User: The target is the TonB family C-terminal domain from Moraxellaceae: MAAGYLENFRRHVERIANQYYPSEARRNNIMGDVRLMVVISPDGYVKAIRLLESSGSAILDEAAKQSVRQSAPYGHFDEEMGELSELRIIRTWRYSDKIEVTN

The starting nanobody, numbered sequentially along its chain, is: EVQLVESGGGLVQAGDSLRLSCTASGRISSDYLMAWFRQAPGKEREFVSVIFWNGGVTDYADSVRGRFSISADSAKNTVYLQMNSLKPEDTAVYYCAVQSDAVYTTGNPARLYDHWGQGTQVTVSS

Folding the sequences together gives this model.
């Protein structure tokens, strides 16, 4: 139902995240996984970001949140999404030699 | 392909408790959302509760908040719905469902869910 929207979200956020990989984290080989819930309004703006699971690094946790903010807006919901008042999207940012955003 | 089997339904009196189980065949990914829906006679299927398998997220319809509790046992591929303080208006067929995209919404419409169980009847007499 929302698969295309979700893939576009993932792809865009992943690209932005890799563009702004924190230099301090890269220099100090800081790695980890950040799990966020992102709440998107029908016009594609971010209503909320909730940290579900910290990487253990405030640098990475904040970087993941910033990648979400900097990727907004995500575009209007597709017609197939109907009258949804919001989407609550749960994804993992994996920080390693590159950043991957996965379910 | 995921197959879901509900169990634990029955006939109870108002004020009683029941615990529903939903067991998945095969391994459910830690990224799946599992939900309970219910359908009373002559009504559309409505959202009851949702859990993110990997923890951290649970949610409930307003009509059951505070009375129902959702939990998961990933080792048994099973999700539970503890239903306390049951009322006659809770009478319905209860279905479990899964959503593989790890997304949900307020109102949580049934069309977001990929796979469904066949349901278990809960009847609450006054």
């Amino acid at each position: 139902m929302a698969a295309g929207y979700l893939e576009n979200f993932r792809r865009h956020v992943e690209r932005i995240a890799n563009q702004y990989y924190p230099s301090e984290a890269r220099r100090n080989n800081i790695m980890g996984d950040v799990r966020l819930m992102v709440v998107i309004s029908p016009d594609g703006y971010v209503k909320a970001i909730r940290l579900l699971e910290s990487s253990g690094s405030a640098i990475l946790d904040e970087a993941a949140k910033q990648s979400v903010r900097q990727s907004a807006p995500y575009g209007h919901f597709d017609e197939e999404m109907g009258e949804l008042s919001e989407l609550r999207i749960i994804r993992t940012w994996r920080y390693s030699d590159k950043i991957e955003v996965t379910n | 392909e995921v197959q879901l089997v509900e169990s634990g339904g029955g006939l109870v009196q108002a004020g009683d408790s029941l615990r529903l189980s939903c067991t998945a065949s095969g391994r459910i990914s830690s990224d799946y959302l599992m939900a309970w829906f219910r359908q009373a006679p002559g009504k559309e299927r409505e959202f009851v509760s949702v859990i993110f398998w990997n923890g951290g997220v649970t949610d409930y319809a307003d009509s059951v908040r505070g009375r129902f509790s959702i939990s998961a046992d990933s080792a048994k591929n099973t999700v539970y719905l503890q239903m306390n303080s049951l009322k006659p208006e809770d009478t319905a067929v209860y279905y479990c469902a899964v959503q593989s995209d790890a997304v949900y919404t307020t109102g949580n419409p049934a069309r977001l869910y990929d796979h469904w169980g066949q349901g278990t009847q809960v009847t609450v007499s006054s």

Expert: All structures and binding effects here are computed predictions, not measurements.

User: The first candidate is V57A. The binder's Val57, in CDR2, rests against the target's Leu52 and Ile90. Briefly, what does it do to binding?

Expert: It is predicted to impair it, so the starting design remains the running best. No reliable bound pose emerges. Alanine is probably too short to maintain the hydrophobic contact that valine supplies in this design.

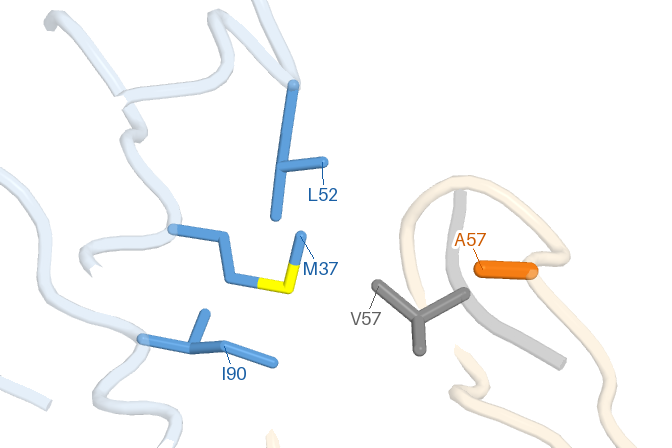
V57A near target Met37, Leu52 and Ile90, with the old side chain gray, the new one orange and target residues blue. Throughout, dashed lines are the polar contacts of just the one model drawn; the text follows the consensus of the predictions, so the two can differ.

User: Leu33, in the binder's CDR1, only grazes target Ile90. Does L33Y bind less or more avidly than the running best?

Expert: Less avidly, by prediction, and Leu33 stays. The candidate cannot be placed on the target with confidence. One possibility is that a rigid aromatic ring needs more room than this spot offers.

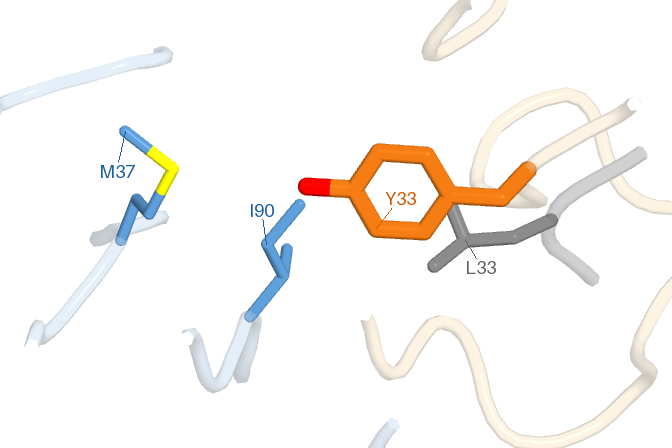
L33Y beside target Met37 and Ile90.

User: Thr105 in CDR3 hydrogen-bonds to the backbone of target Glu86. Does T105S undermine what the running best already does well?

Expert: No, it is predicted to build on it, and T105S is carried forward. Serine keeps the hydroxyl and the same hydrogen bond. Elsewhere, binder Leu112 gains contact with target Leu87, while binder Asp31 loses its salt bridge to target Arg35. Shedding the methyl group may let the loop settle differently, though the contacts give no clear cause.

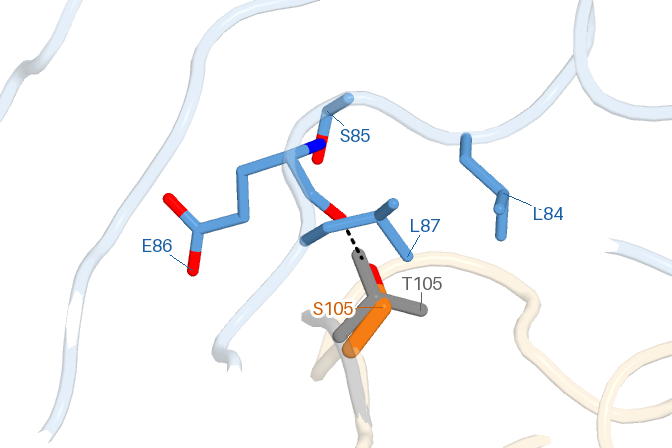
T105S with target Leu84, Ser85, Glu86 and Leu87.

User: Gly56 in CDR2 has no steady contact with the target. Would swapping the running best for G56L improve our hit?

Expert: Yes, a predicted improvement, making this the running best. Leu56 lies against target Glu53, and binder Val57 now reaches target Met37. The added packing seems to outweigh two losses: binder Ser100's backbone hydrogen bond to target Asn103, and binder Arg111's salt bridge to target Glu83.

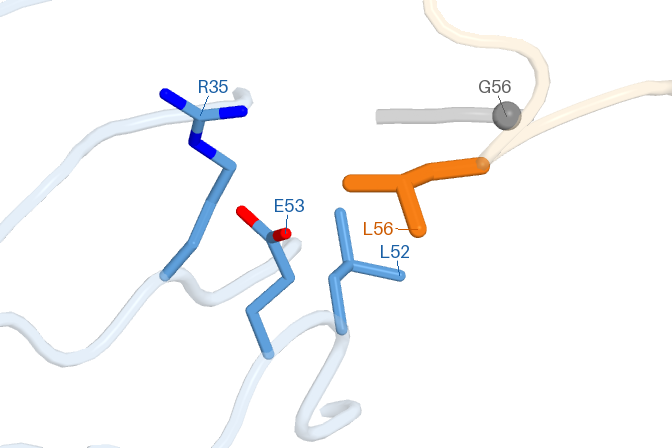
G56L with target Arg35, Leu52 and Glu53.

User: Val103 in CDR3 nestles among the target's Leu6, Leu87 and Ile89. Would V103D outcompete the running best?

Expert: No, it is expected to lose by a wide margin, so valine stays. No trustworthy complex is predicted. Aspartate would have to give up water to sit among hydrocarbon side chains that cannot compensate its charge, a likely source of the penalty.

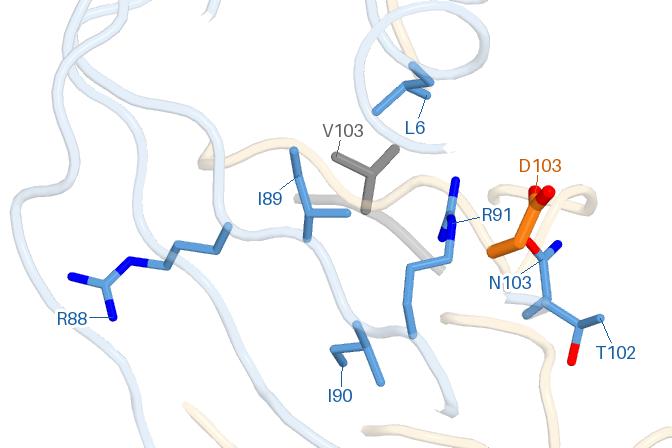
V103D laid onto the earlier design's pose, with target residues including Leu6, Ile89 and Ile90.

User: Tyr104 in CDR3 packs against target Met37 and Arg88, and pairs backbone to backbone with that arginine. In brief, how does Y104W affect binding?

Expert: It greatly impairs predicted binding, and tyrosine stays. Tryptophan keeps those contacts and adds target Ile90, and polar links to target Arg35, Arg88 and Asn103 appear elsewhere. However, binder Val57 leaves target Met37, and binder Leu112 leaves target Leu84 and Leu87. The larger ring may shift the binder at the expense of packing nearby, although the contacts do not fully explain so large a drop.

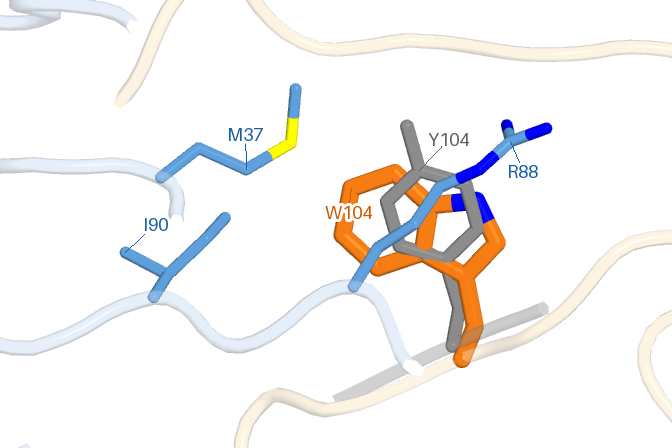
Y104W with target Met37, Arg88 and Ile90.

User: The binder's Leu56 leans on target Glu53. Is L56E a less or more avid binder than the running best?

Expert: Less avid, as computed, so leucine remains. Glu56 lies against target Arg35 and forms a salt bridge with it, but also sits close to the negative Glu53. Repulsion, along with the loss of leucine's packing, probably costs more than the bridge returns.

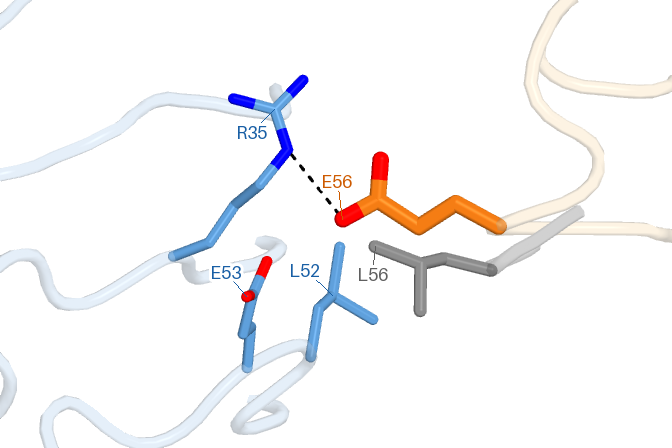
L56E with target Arg35, Leu52 and Glu53.

User: Back to binder Tyr104, with its ring against target Met37 and Arg88. Does Y104E undermine the running best?

Expert: Yes, severely in the prediction, and it is dropped. Its placement on the target is uncertain. Glutamate might seem a natural partner for arginine, but it probably cannot replace the broad packing surface of the ring.

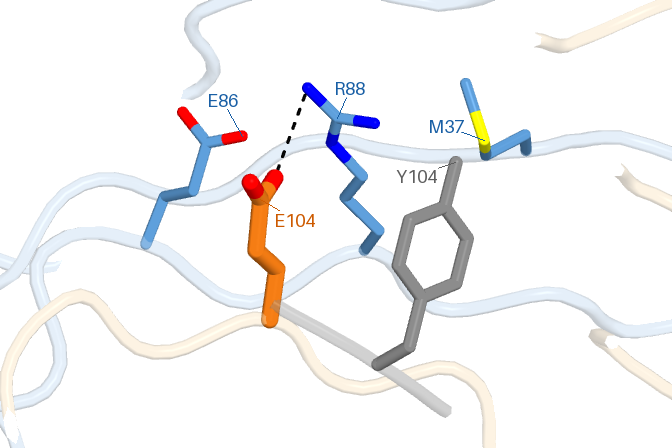
Y104E with target Met37, Glu86 and Arg88.

User: Thr58 in CDR2 makes no lasting target contact, while Ala102 in CDR3 shares a backbone hydrogen bond with target Ile90. Would switching to T58L/A102G improve our hit?

Expert: Yes, a large predicted improvement, and both mutations join the running best. Leu58 covers target Met37, Leu52 and Ile90, and its backbone hydrogen-bonds to target Arg50. Gly102 preserves the backbone pairing. Binder Leu33 and Tyr104 also close onto Ile90, while binder Val57 comes away from Met37 and Leu52. Better coverage of this hydrophobic patch is a plausible reason, but the paired change cannot assign credit to either mutation.

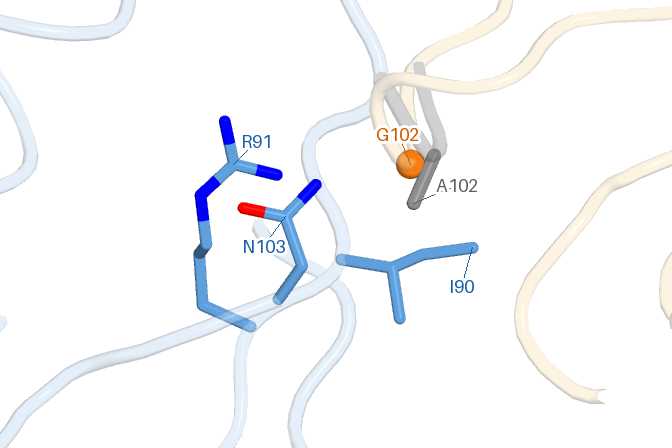
A102G with target Ile90, Arg91 and Asn103.

User: Binder Val57 now just brushes target Arg50. Would V57E outcompete the running best?

Expert: Plausibly not; they look evenly matched in the prediction, and valine stays. Glutamate likewise only skims Arg50, forming no salt bridge. With Leu58 on the hydrophobic patch, position 57 seems to matter less than it does in the starting design.

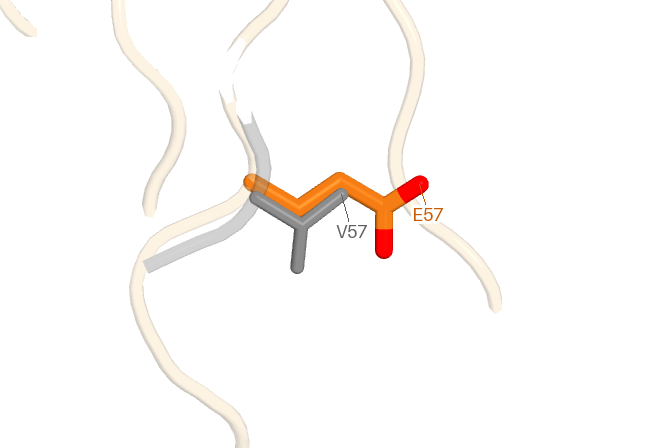
V57E, with no target residue close enough to be drawn.

User: Phe52 in CDR2 contacts target Arg35 and Ile90, and binder Gly102 pairs with the Ile90 backbone. Briefly, what does F52Y/G102A do?

Expert: It has essentially no effect on predicted binding, so the running best stands. Tyr52 keeps Ile90 but loses Arg35. Ala102 retains the backbone bond and adds packing against Ile90, and binder Thr106 gains a hydrogen bond to target Glu86. Tolerance of alanine hints that Leu58 drives the earlier gain, though the two mutations here could offset each other.

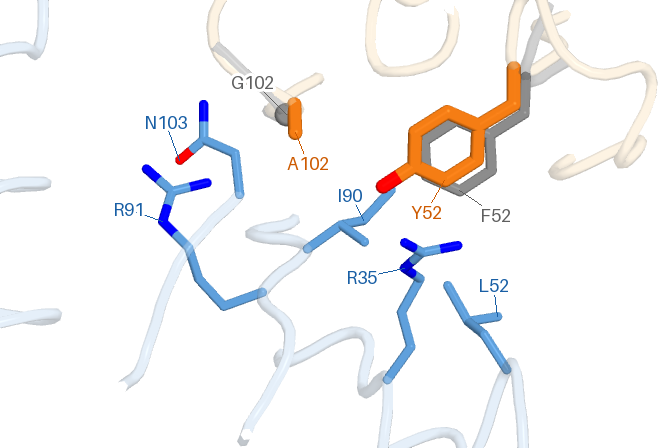
F52Y/G102A with target Arg35, Leu52, Ile90, Arg91 and Asn103.

User: Binder Tyr104 now touches target Met37, Arg88 and Ile90. Does Y104R bind less or more avidly than the running best?

Expert: Far less avidly, the prediction says, and Tyr104 is kept. No convincing binding arrangement appears. Arginine would bring positive charge beside Arg88 and remove the ring. With tryptophan and glutamate also faring badly, the site seems to favor an uncharged ring of tyrosine's size.

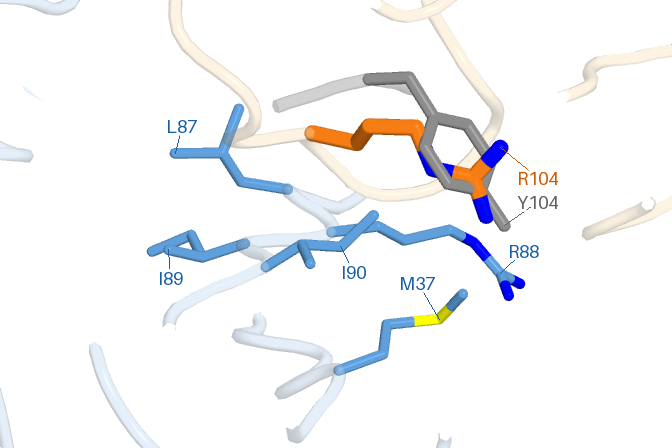
Y104R laid onto the earlier design's pose, with target residues including Met37, Arg88 and Ile90.

User: Binder Leu58 sits on target Met37, Leu52 and Ile90, with a backbone bond to Arg50. Does L58G undermine what the running best does well?

Expert: Yes, predicted binding suffers greatly, so leucine stays. The modelled candidate finds no dependable pose. Glycine removes the whole side chain and loosens the backbone, and this single change supports the idea that Leu58 is a hydrophobic anchor.

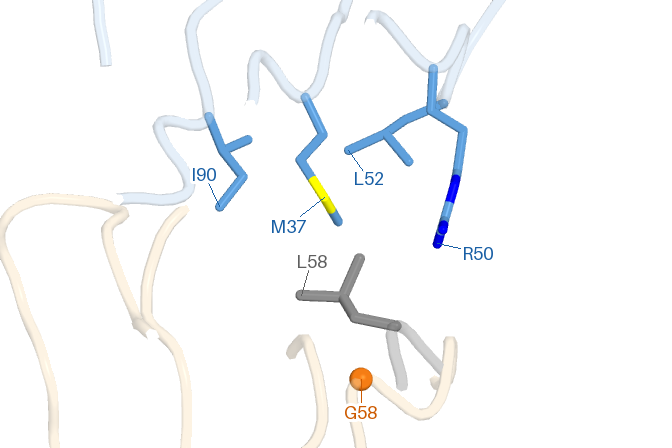
L58G with target Met37, Arg50, Leu52 and Ile90.

User: Asp101 in CDR3 touches target Leu6, hydrogen-bonds to target Arg91 and Asn103, and forms a salt bridge with that arginine. Would trading the running best for D101N improve our hit?

Expert: No, it is predicted to be a lateral change and is not adopted. Asparagine keeps Leu6 and hydrogen-bonds to both polar partners without the salt bridge. Binder Gly102 and Arg111 gain hydrogen bonds to target Arg91 and Glu80 respectively, while binder Leu58 loses target Met37. Neutral hydrogen bonding appears able to stand in for the charge.

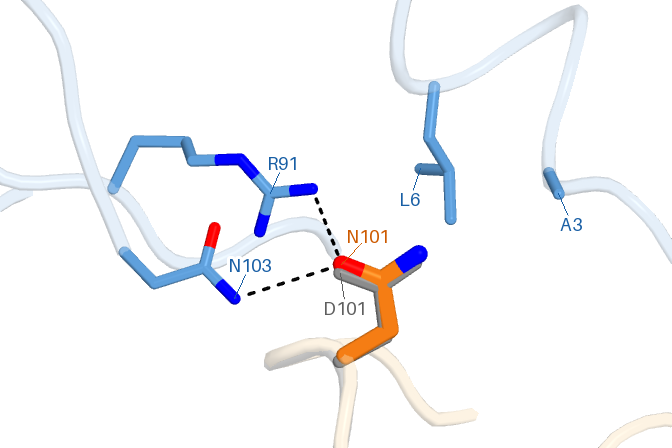
D101N with target Ala3, Leu6, Arg91 and Asn103.

User: Binder Leu33 rests on target Ile90, and binder Ser105 bonds to the backbone of target Glu86. Would L33Y/S105R outcompete the running best?

Expert: No, it is predicted to lose heavily, and neither mutation is kept. The pose is too uncertain to read contacts from. L33Y is unfavorable alone in the starting design, and arginine probably cannot mimic serine's short hydrogen bond, but their shares of this loss are unknown.

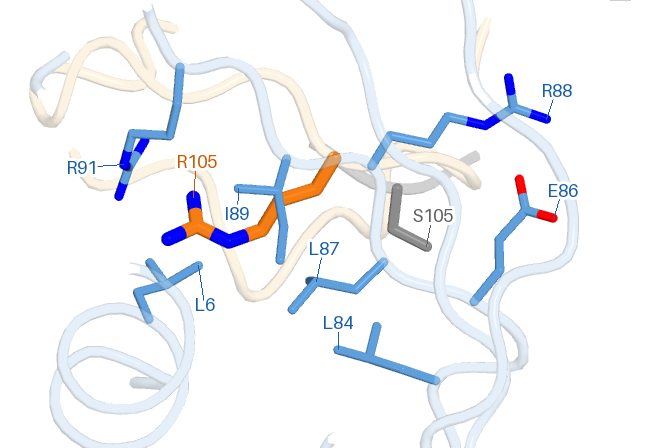
S105R laid onto the earlier design's pose, with target residues including Glu86, Leu87 and Arg88.

User: Ser100 in CDR3 makes only glancing contact with target Asn103. In short, how does S100L affect binding?

Expert: No appreciable effect is predicted, and serine stays. Leucine also scarcely reaches Asn103, although binder Asp31 regains its salt bridge to target Arg35. The extra hydrophobic bulk apparently finds little to pack against.

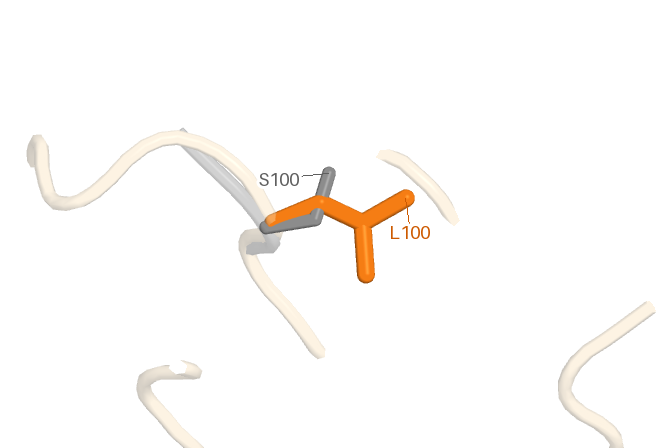
S100L, with no target residue near enough to be shown.

User: Binder Phe52 lies against target Arg35 and Ile90. Does F52M bind less or more avidly than the running best?

Expert: More avidly, as modelled, and it becomes the running best. Met52 keeps both contacts, and binder Arg111 gains a hydrogen bond to the backbone of target Glu80. Flexible methionine may fit this surface more closely than a rigid ring, though its unchanged partners leave the cause open.

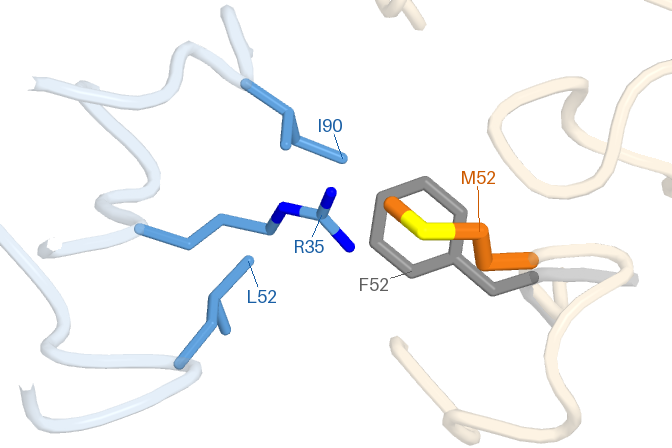
F52M with target Arg35, Leu52 and Ile90.

User: Besides that bond to Glu80, Arg111 in CDR3 touches target Met1 and forms a salt bridge with target Glu83. Does R111K undermine the running best?

Expert: No, it keeps pace in the prediction, and arginine is retained. Lysine holds only the Met1 contact. The lost polar links seem to contribute little, perhaps because water competes for them.

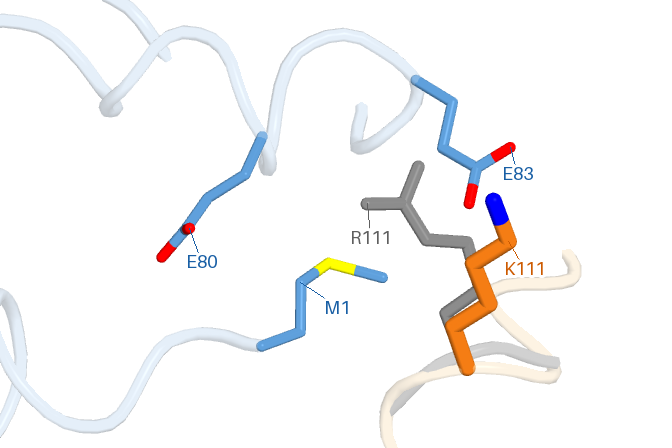
R111K with target Met1, Glu80 and Glu83.

User: Which design is best overall?

Expert: The one carrying F52M/G56L/T58L/A102G/T105S. It is predicted to bind far better than the start, with a confidently modelled interface. Its sequence is: EVQLVESGGGLVQAGDSLRLSCTASGRISSDYLMAWFRQAPGKEREFVSVIMWNGLVLDYADSVRGRFSISADSAKNTVYLQMNSLKPEDTAVYYCAVQSDGVYSTGNPARLYDHWGQGTQVTVSS

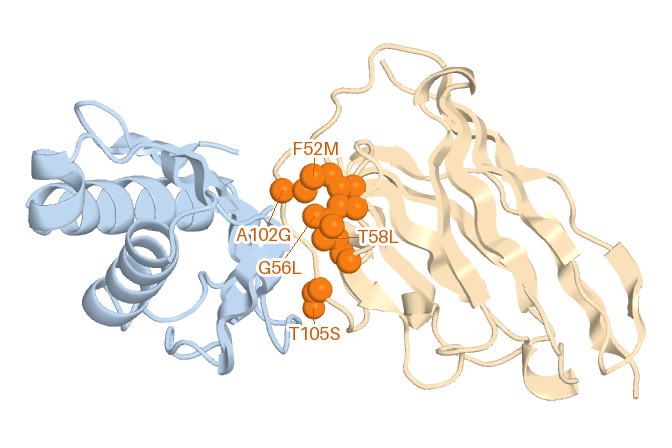
The whole final complex, with the target pale blue, the binder pale orange and side chains that differ from the start as orange spheres.

User: What does this target want from a binder?

Expert: The predictions favor a CDR3 that pairs along the target's strand, with binder positions 102 and 104 bonding to the backbones of Ile90 and Arg88. That loop does best with a small residue at 102, hydrophobic valine at 103 against target Leu6 and Leu87, tyrosine at 104, and serine's small hydroxyl at 105. In CDR2, they favor leucine at 58 over target Met37, Leu52 and Ile90, supported by methionine at 52 and leucine at 56. Binder positions 100, 101 and 111 tolerate the substitutions tried, as does 57 once Leu58 is present.

The predictions argue against aspartate at binder position 103, charge or a larger ring at 104, tyrosine at 33, an acid at 56 beside target Glu53, and removing the side chain at 58. Overall, they favor well-fitted hydrophobic packing around the paired backbones over additional salt bridges.